The starting design was a 78-residue minibinder, modelled with two helices lying against a largely helical surface of a periplasmic protein from Campylobacter.

Target sequence: MKKIIFYLLSMISFAFADIYNEIENKVLQFVKNDESLYKDEDEFGFKIENKDEVAIFKIENYVDNEFKPHSDILNLKLSIINKKINKINPKSIAFDELRLNKLELQNEINKLQENRAKLKKDASGEYYKKISQWPIRQLSVV

Starting binder sequence: MSLEEEAESLVAEITRLRAQKMALKKKYRKRVERAMKSEGGNKEKVRSIEKEADKELKPLMKKIQELTKKARKVIAEM

Predicted structure:
Amino acid sequence: MKKIIFYLLSMISFAFADIYNEIENKVLQFVKNDESLYKDEDEFGFKIENKDEVAIFKIENYVDNEFKPHSDILNLKLSIINKKINKINPKSIAFDELRLNKLELQNEINKLQENRAKLKKDASGEYYKKISQWPIRQLSVV
Amino acid sequence: MSLEEEAESLVAEITRLRAQKMALKKKYRKRVERAMKSEGGNKEKVRSIEKEADKELKPLMKKIQELTKKARKVIAEM
Repeated sequence: MKKIIFYLLSMISFAFADIYNEIENKVLQFVKNDESLYKDEDEFGFKIENKDEVAIFKIENYVDNEFKPHSDILNLKLSIINKKINKINPKSIAFDELRLNKLELQNEINKLQENRAKLKKDASGEYYKKISQWPIRQLSVV
Repeated sequence: MSLEEEAESLVAEITRLRAQKMALKKKYRKRVERAMKSEGGNKEKVRSIEKEADKELKPLMKKIQELTKKARKVIAEM
């Protein structure tokens, strides 16, 4: 196999790992540093009911927004493959290659969904860990 | 160029621009981190770096959005 192909594959694999690590770091920094997650009052001075549920909703939305651009790219690729498969002779070698590529892409999409779900869980856990350390924190229900 | 080739070209360009966006975000994050360490959390320098980052990132994000919309239209016509 040519050196150039090997280096490109290595760079692509490293870039994917870097993407997930960057998203994880950014989400955990958000949970650590965003004071709006921990306020008792909204911007109008009204007490926030179900504060923890609101904070978790904000955290989960933040995670979704960080993954969305990558999910969009994978879904565009999947749409293209589906259109191509519908136009190609199912007995051809090209058809078999597209089916394999589709399976690999679906596996990438599944991994992204798993990483997103795990990060939502981990980030929510960090939120609850942080609020449990506050001396005036009362029992939270939900 | 066929619709198929156009769609593949658009997705490749979107992918490239997202990699560029990620590299820029990493660059500016490192600059913010250095400013925090060397100047004891100088808020004005950090805010200046973040404003500079916005000037580069906003056009890039808009371009990605435009190409994504175009790619969806091209794919729909395939």

Structures and binding changes were computed, not measured, and reflect a structure prediction model's assessment of each variant's interface.

On binder helix 1, A7, E8, V11, I14 and R18 covered a nonpolar strip running through target I80, L76, I73 and P69, while E4 and E8 formed salt bridges with target K84. Farther along, binder M22 met target I19, R29 paired with target E22, and K25 lay near the similarly charged target K26. On helix 2, A71 and I75 joined the strip and R72 paired with target D72. The binder's terminal M78 reached target K83 and K87.

In round 1, E56R scored about level with the starting design, which remained the working design. Neither side chain at this helix 2 position made steady contact with the target, probably explaining why the charge reversal mattered little.

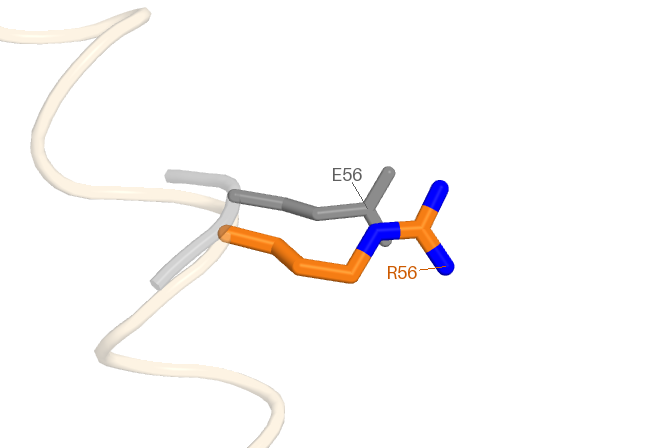
E56R, with the old side chain gray and the new one orange; target residues, blue in close-ups, are too distant to appear here. Only one of the repeated predictions is pictured each time, with dashes for its possible hydrogen bonds; the description keeps to bonds found in a majority of the models.

Round 2 introduced A7W+K25E+M78L, which was strongly disfavored by the calculation. Binder A7 had rested against target I80, K25 near target K26, and M78 against target K83, but the variant could not be placed reliably. Tryptophan may have been too bulky for the alanine site, although no substitution was isolated.

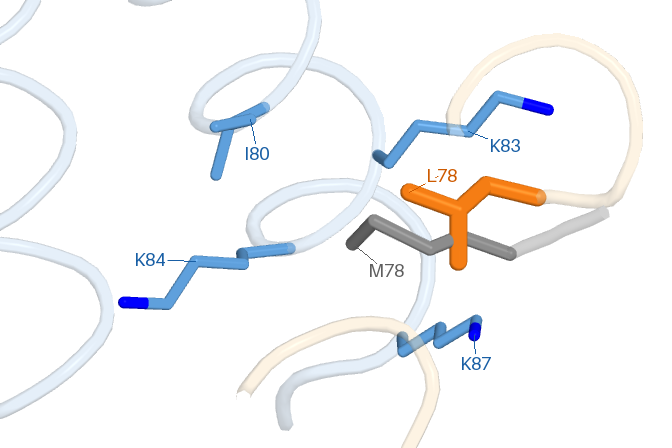
M78L, with the variant laid onto the earlier pose beside target I80, K83, K84 and K87.

In round 3, R29K+R72Q+I75M scored far below the working design. The original arginines had formed salt bridges with target E22 and D72, and I75 had fitted against target S79, I80 and K83. No dependable binding arrangement emerged, so altered charge pairing and altered packing could not be separated.

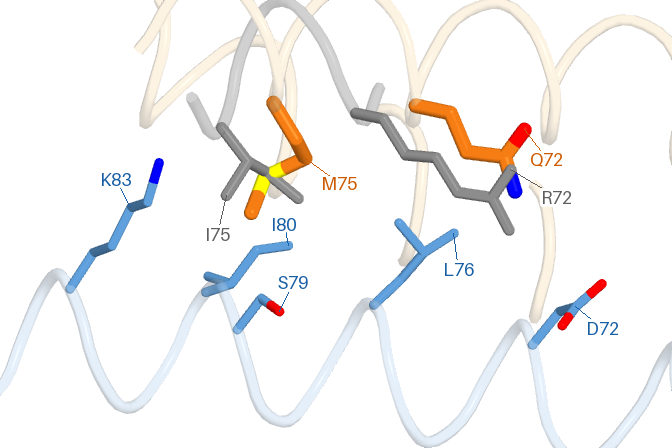
I75M and R72Q beside target D72, L76, S79, I80 and K83.

R18P, in round 4, was expected to leave affinity about unchanged and was not retained. Arginine had lain against target P69 and I73, whereas proline touched target H70. Proline usually strains a helix, and the contacts did not explain its tolerance here.

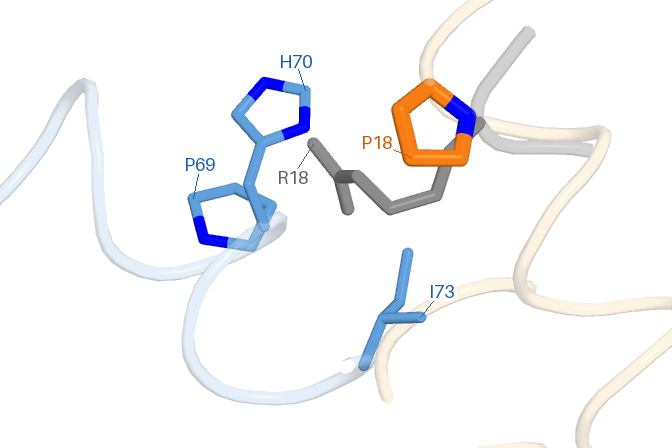
R18P near target P69, H70 and I73.

Round 5 tested I14W, which was expected to be a much weaker binder. Isoleucine had packed against target I73, and with tryptophan the binder's placement became uncertain. The large indole ring plausibly exceeded the space between the helices.

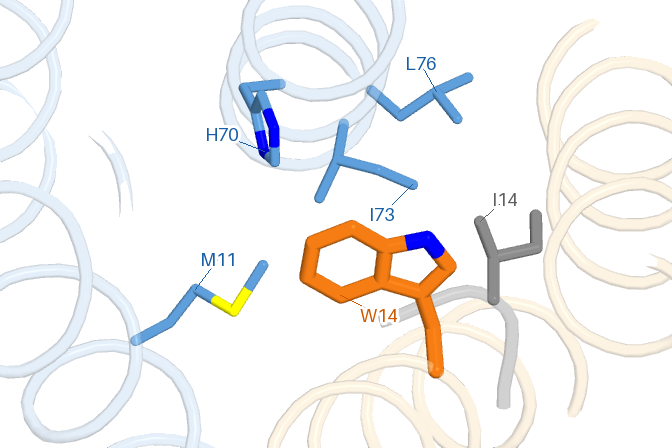
I14W with target M11, H70, I73 and L76.

In round 6, T68I outperformed the starting design in silico and became the working design. Threonine on helix 2 had only grazed target L76, while isoleucine packed against both L76 and D72. Replacing the hydroxyl with a larger hydrocarbon group probably extended the nonpolar interface. Elsewhere, binder R18 gained packing and a hydrogen bond with target H70.

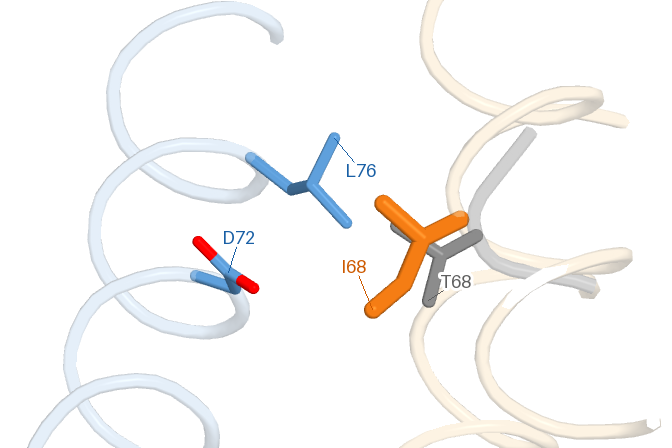
T68I beside target D72 and L76.

M22I, in round 7, was expected to reduce affinity. In the working design this helix 1 methionine now lay against target H70. Isoleucine met target I19 instead, and binder I68 lost contact with target D72. The longer, flexible methionine may have suited the site better.

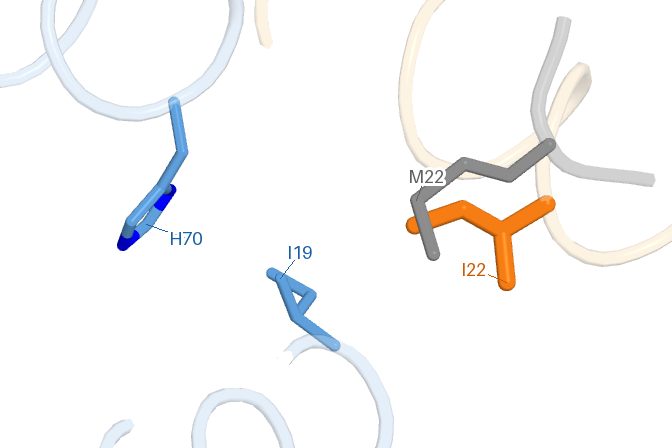
M22I with target I19 and H70.

Round 8 introduced E8N, which scored far below the working design. Glutamate had both packed against target I80 and paired with target K84, but the shorter, neutral asparagine only brushed I80. A new salt bridge from binder K25 to target E66 and a backbone hydrogen bond between binder A76 and target K83 evidently did not compensate.

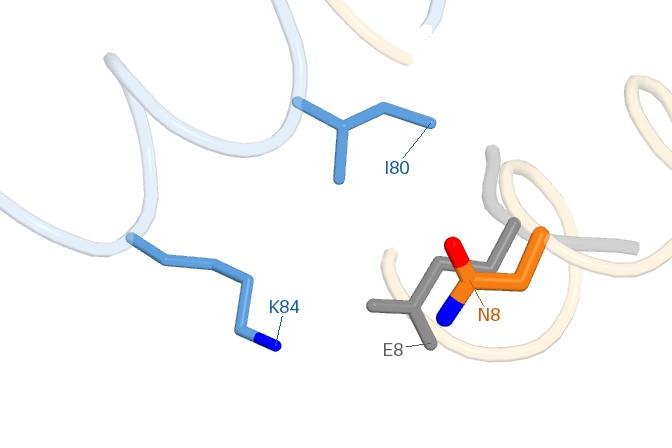
E8N beside target I80 and K84.

In round 9, V11F was strongly disfavored by the calculation. Valine had nestled among target L76, K77 and I80, and the variant had no reliable position on the target. An aromatic ring was probably too large for this site.

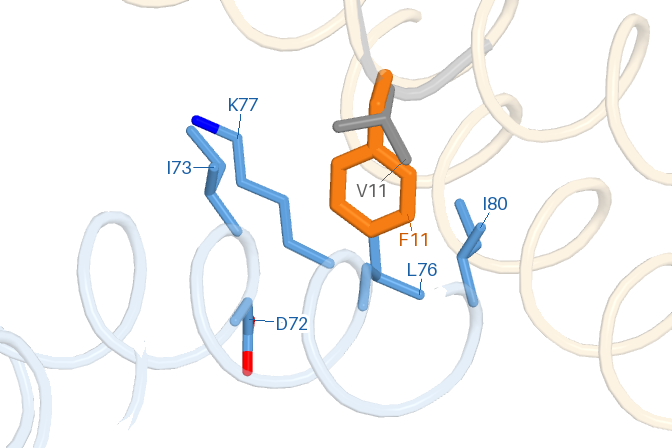
V11F, with the variant laid onto the earlier pose near target I73, L76, K77 and I80.

I68K, in round 10, underperformed the working design in silico. Lysine exchanged isoleucine's packing against target D72 and L76 for a salt bridge with D72, while binder R72 lost its own bridge to that residue. The substitution thus appeared to sacrifice packing merely to replace an existing charge pair.

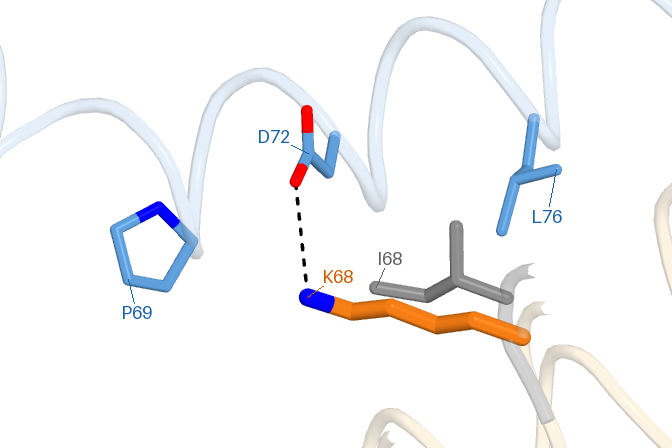
I68K near target P69, D72 and L76.

Round 11 tested I68M, which was expected to be a weaker binder. Methionine preserved the contacts with target D72 and L76, although the distant salt bridge between binder R29 and target E22 disappeared. Local contacts did not explain the result, but the more rigid isoleucine may have seated the helix better.

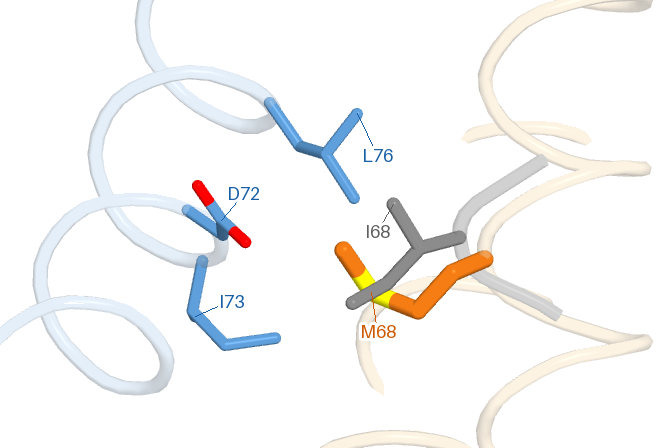
I68M with target D72, I73 and L76.

In round 12, E8Q was expected to reduce affinity sharply. Glutamine has glutamate's length without its charge, and it made only marginal contact with target I80 and K84, losing the salt bridge. Together with E8N, this suggested that the negative charge mattered and that polarity alone was insufficient.

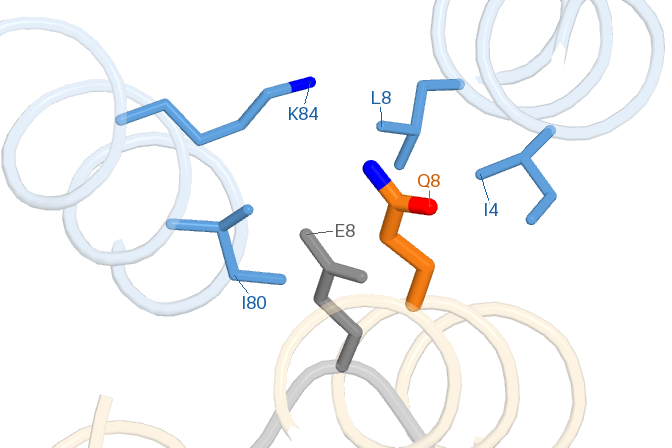
E8Q with target I4, L8, I80 and K84.

I75V, in round 13, scored far below the working design. Valine still met target S79 and I80, but no longer packed against L76 or K83, contacting the latter through a backbone hydrogen bond. Binder E8 and I68 also lost packing against target I80 and D72, respectively. Shortening this side chain by one carbon apparently loosened the fit of both helices.

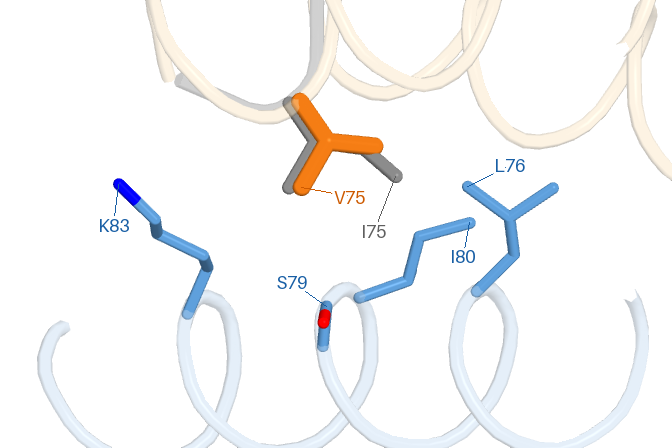
I75V beside target L76, S79, I80 and K83.

Round 14 introduced V11I, which greatly underperformed in silico. Isoleucine touched target L76, K77 and I80, as valine had, while binder I68 lost contact with target D72. These contacts hardly explained so large a drop, but alongside V11F the result suggested little room for anything bigger than valine.

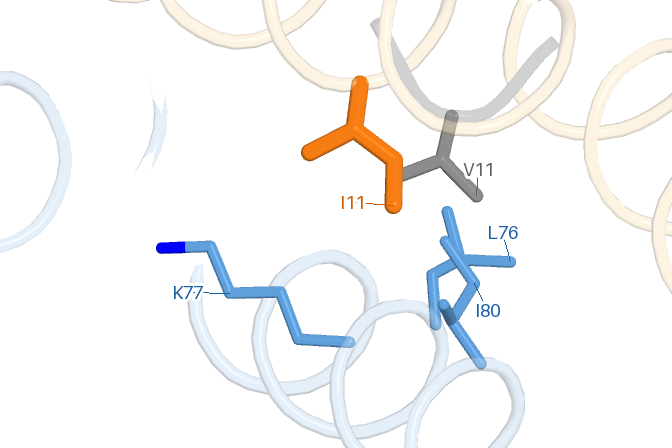
V11I with target L76, K77 and I80.

In round 15, E4D+I75T+M78A was expected to be a far weaker binder. All three substitutions shortened interface side chains: E4 had paired with target K84, I75 had spanned target L76 to K83, and M78 had leaned on K83. The predicted arrangement was unreliable. A cost from I75T would be consistent with I75V, but individual contributions were unresolved.

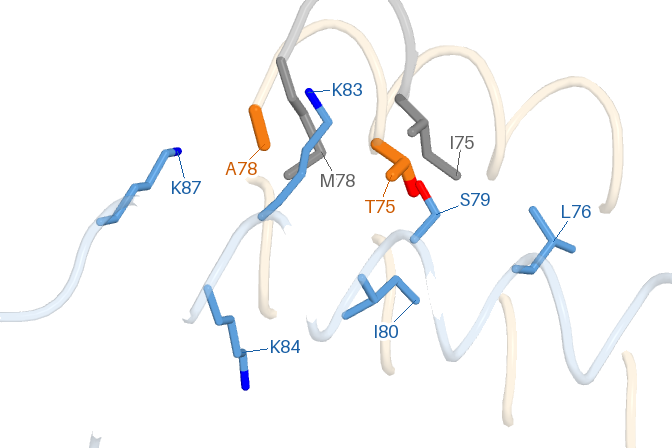
I75T and M78A near target L76, S79, I80, K83, K84 and K87.

Round 16 combined A7V+E8D+A76V and was heavily disfavored by the calculation. Binder A7 and E8 had rested on target I80, with E8 also bridging to K84, and binder A76 had skimmed target K83. The variant could not be docked with confidence. Aspartate's shorter reach or crowding by the valines could have contributed.

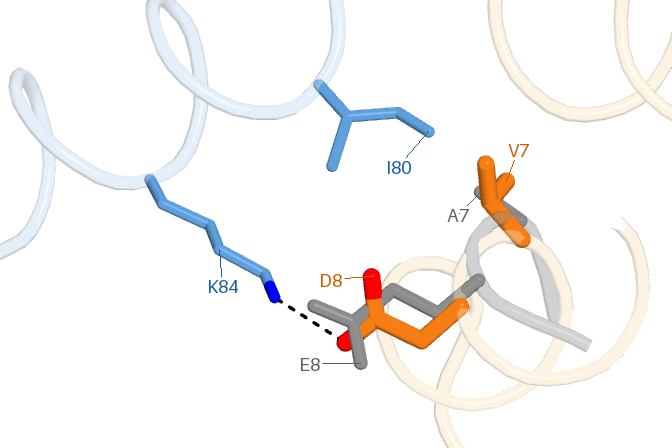
E8D and A7V beside target I80 and K84.

R18Y, in round 17, was expected to enhance affinity and joined T68I in the working design. Tyrosine kept the packing against target P69 and I73 and hydrogen-bonded to target D72 in place of H70. Its ring plausibly suited this partly nonpolar patch better than arginine or proline. Binder T15 replaced I14 against target I73, and A76 gained a backbone hydrogen bond with target K83. Binder K25 left target K26 to pair with target E66, while R29 lost its bridge to target E22.

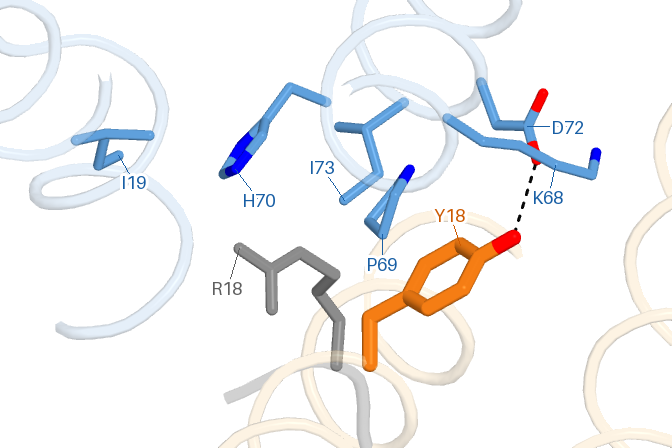
R18Y among target I19, K68, P69, H70, D72 and I73.

In round 18, K21Y+K25E+E39N scored above the working design and was carried forward. On helix 1, Y21 lightly touched target K26, where K21 had lacked a steady contact. E25 packed against that same lysine, replacing the bridge from K25 to target E66, and position 39 remained out of contact. The binder also shifted: Y18 lost its hydrogen bond but added packing against target I19 and H70, I14 replaced T15 against target I73, and A76 lost its backbone bond. Less positive charge near target K26 may have helped, although no substitution could be credited individually.

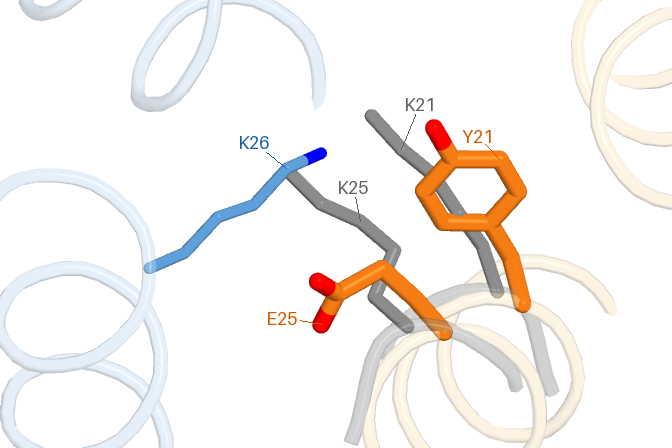
K25E and K21Y near target K26, with the old binder laid onto the new pose.

The best design overall carried R18Y+K21Y+K25E+E39N+T68I. It had a confidently predicted interface and was expected to be a much stronger binder than the starting design.

Final binder sequence: MSLEEEAESLVAEITRLYAQYMALEKKYRKRVERAMKSNGGNKEKVRSIEKEADKELKPLMKKIQELIKKARKVIAEM

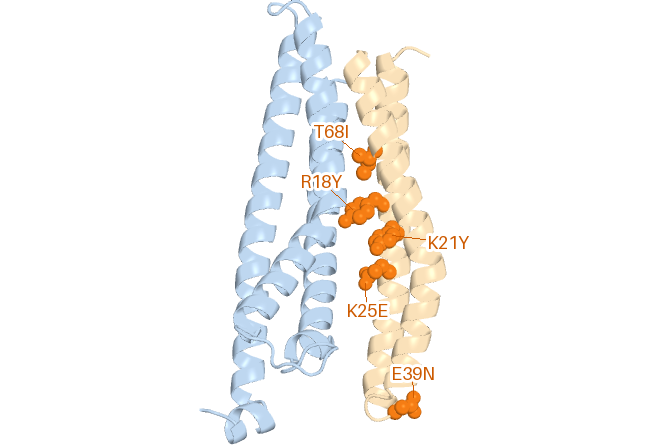
The final complex, with the target pale blue, the binder pale orange and side chains that differ from the start shown as orange spheres.

Overall, the predictions favored closely fitted nonpolar side chains along target I73, L76 and I80: valine at binder position 11 and isoleucine at 14, 68 and 75, with alanine retained at 7 and 71. They also favored tyrosine at 18, beside target P69 and H70, and methionine over isoleucine at 22. Around this core, the preferred design matched charges, with binder E8 and E4 facing target K84, R72 facing target D72, binder K26 and R29 facing target E22, and K43 facing target E35. Of these, only E8 was tested alone. The calculation disfavored extra bulk at 11 or 14, a shorter side chain at 75, neutral amides at 8, and threonine, lysine or methionine in place of isoleucine at 68.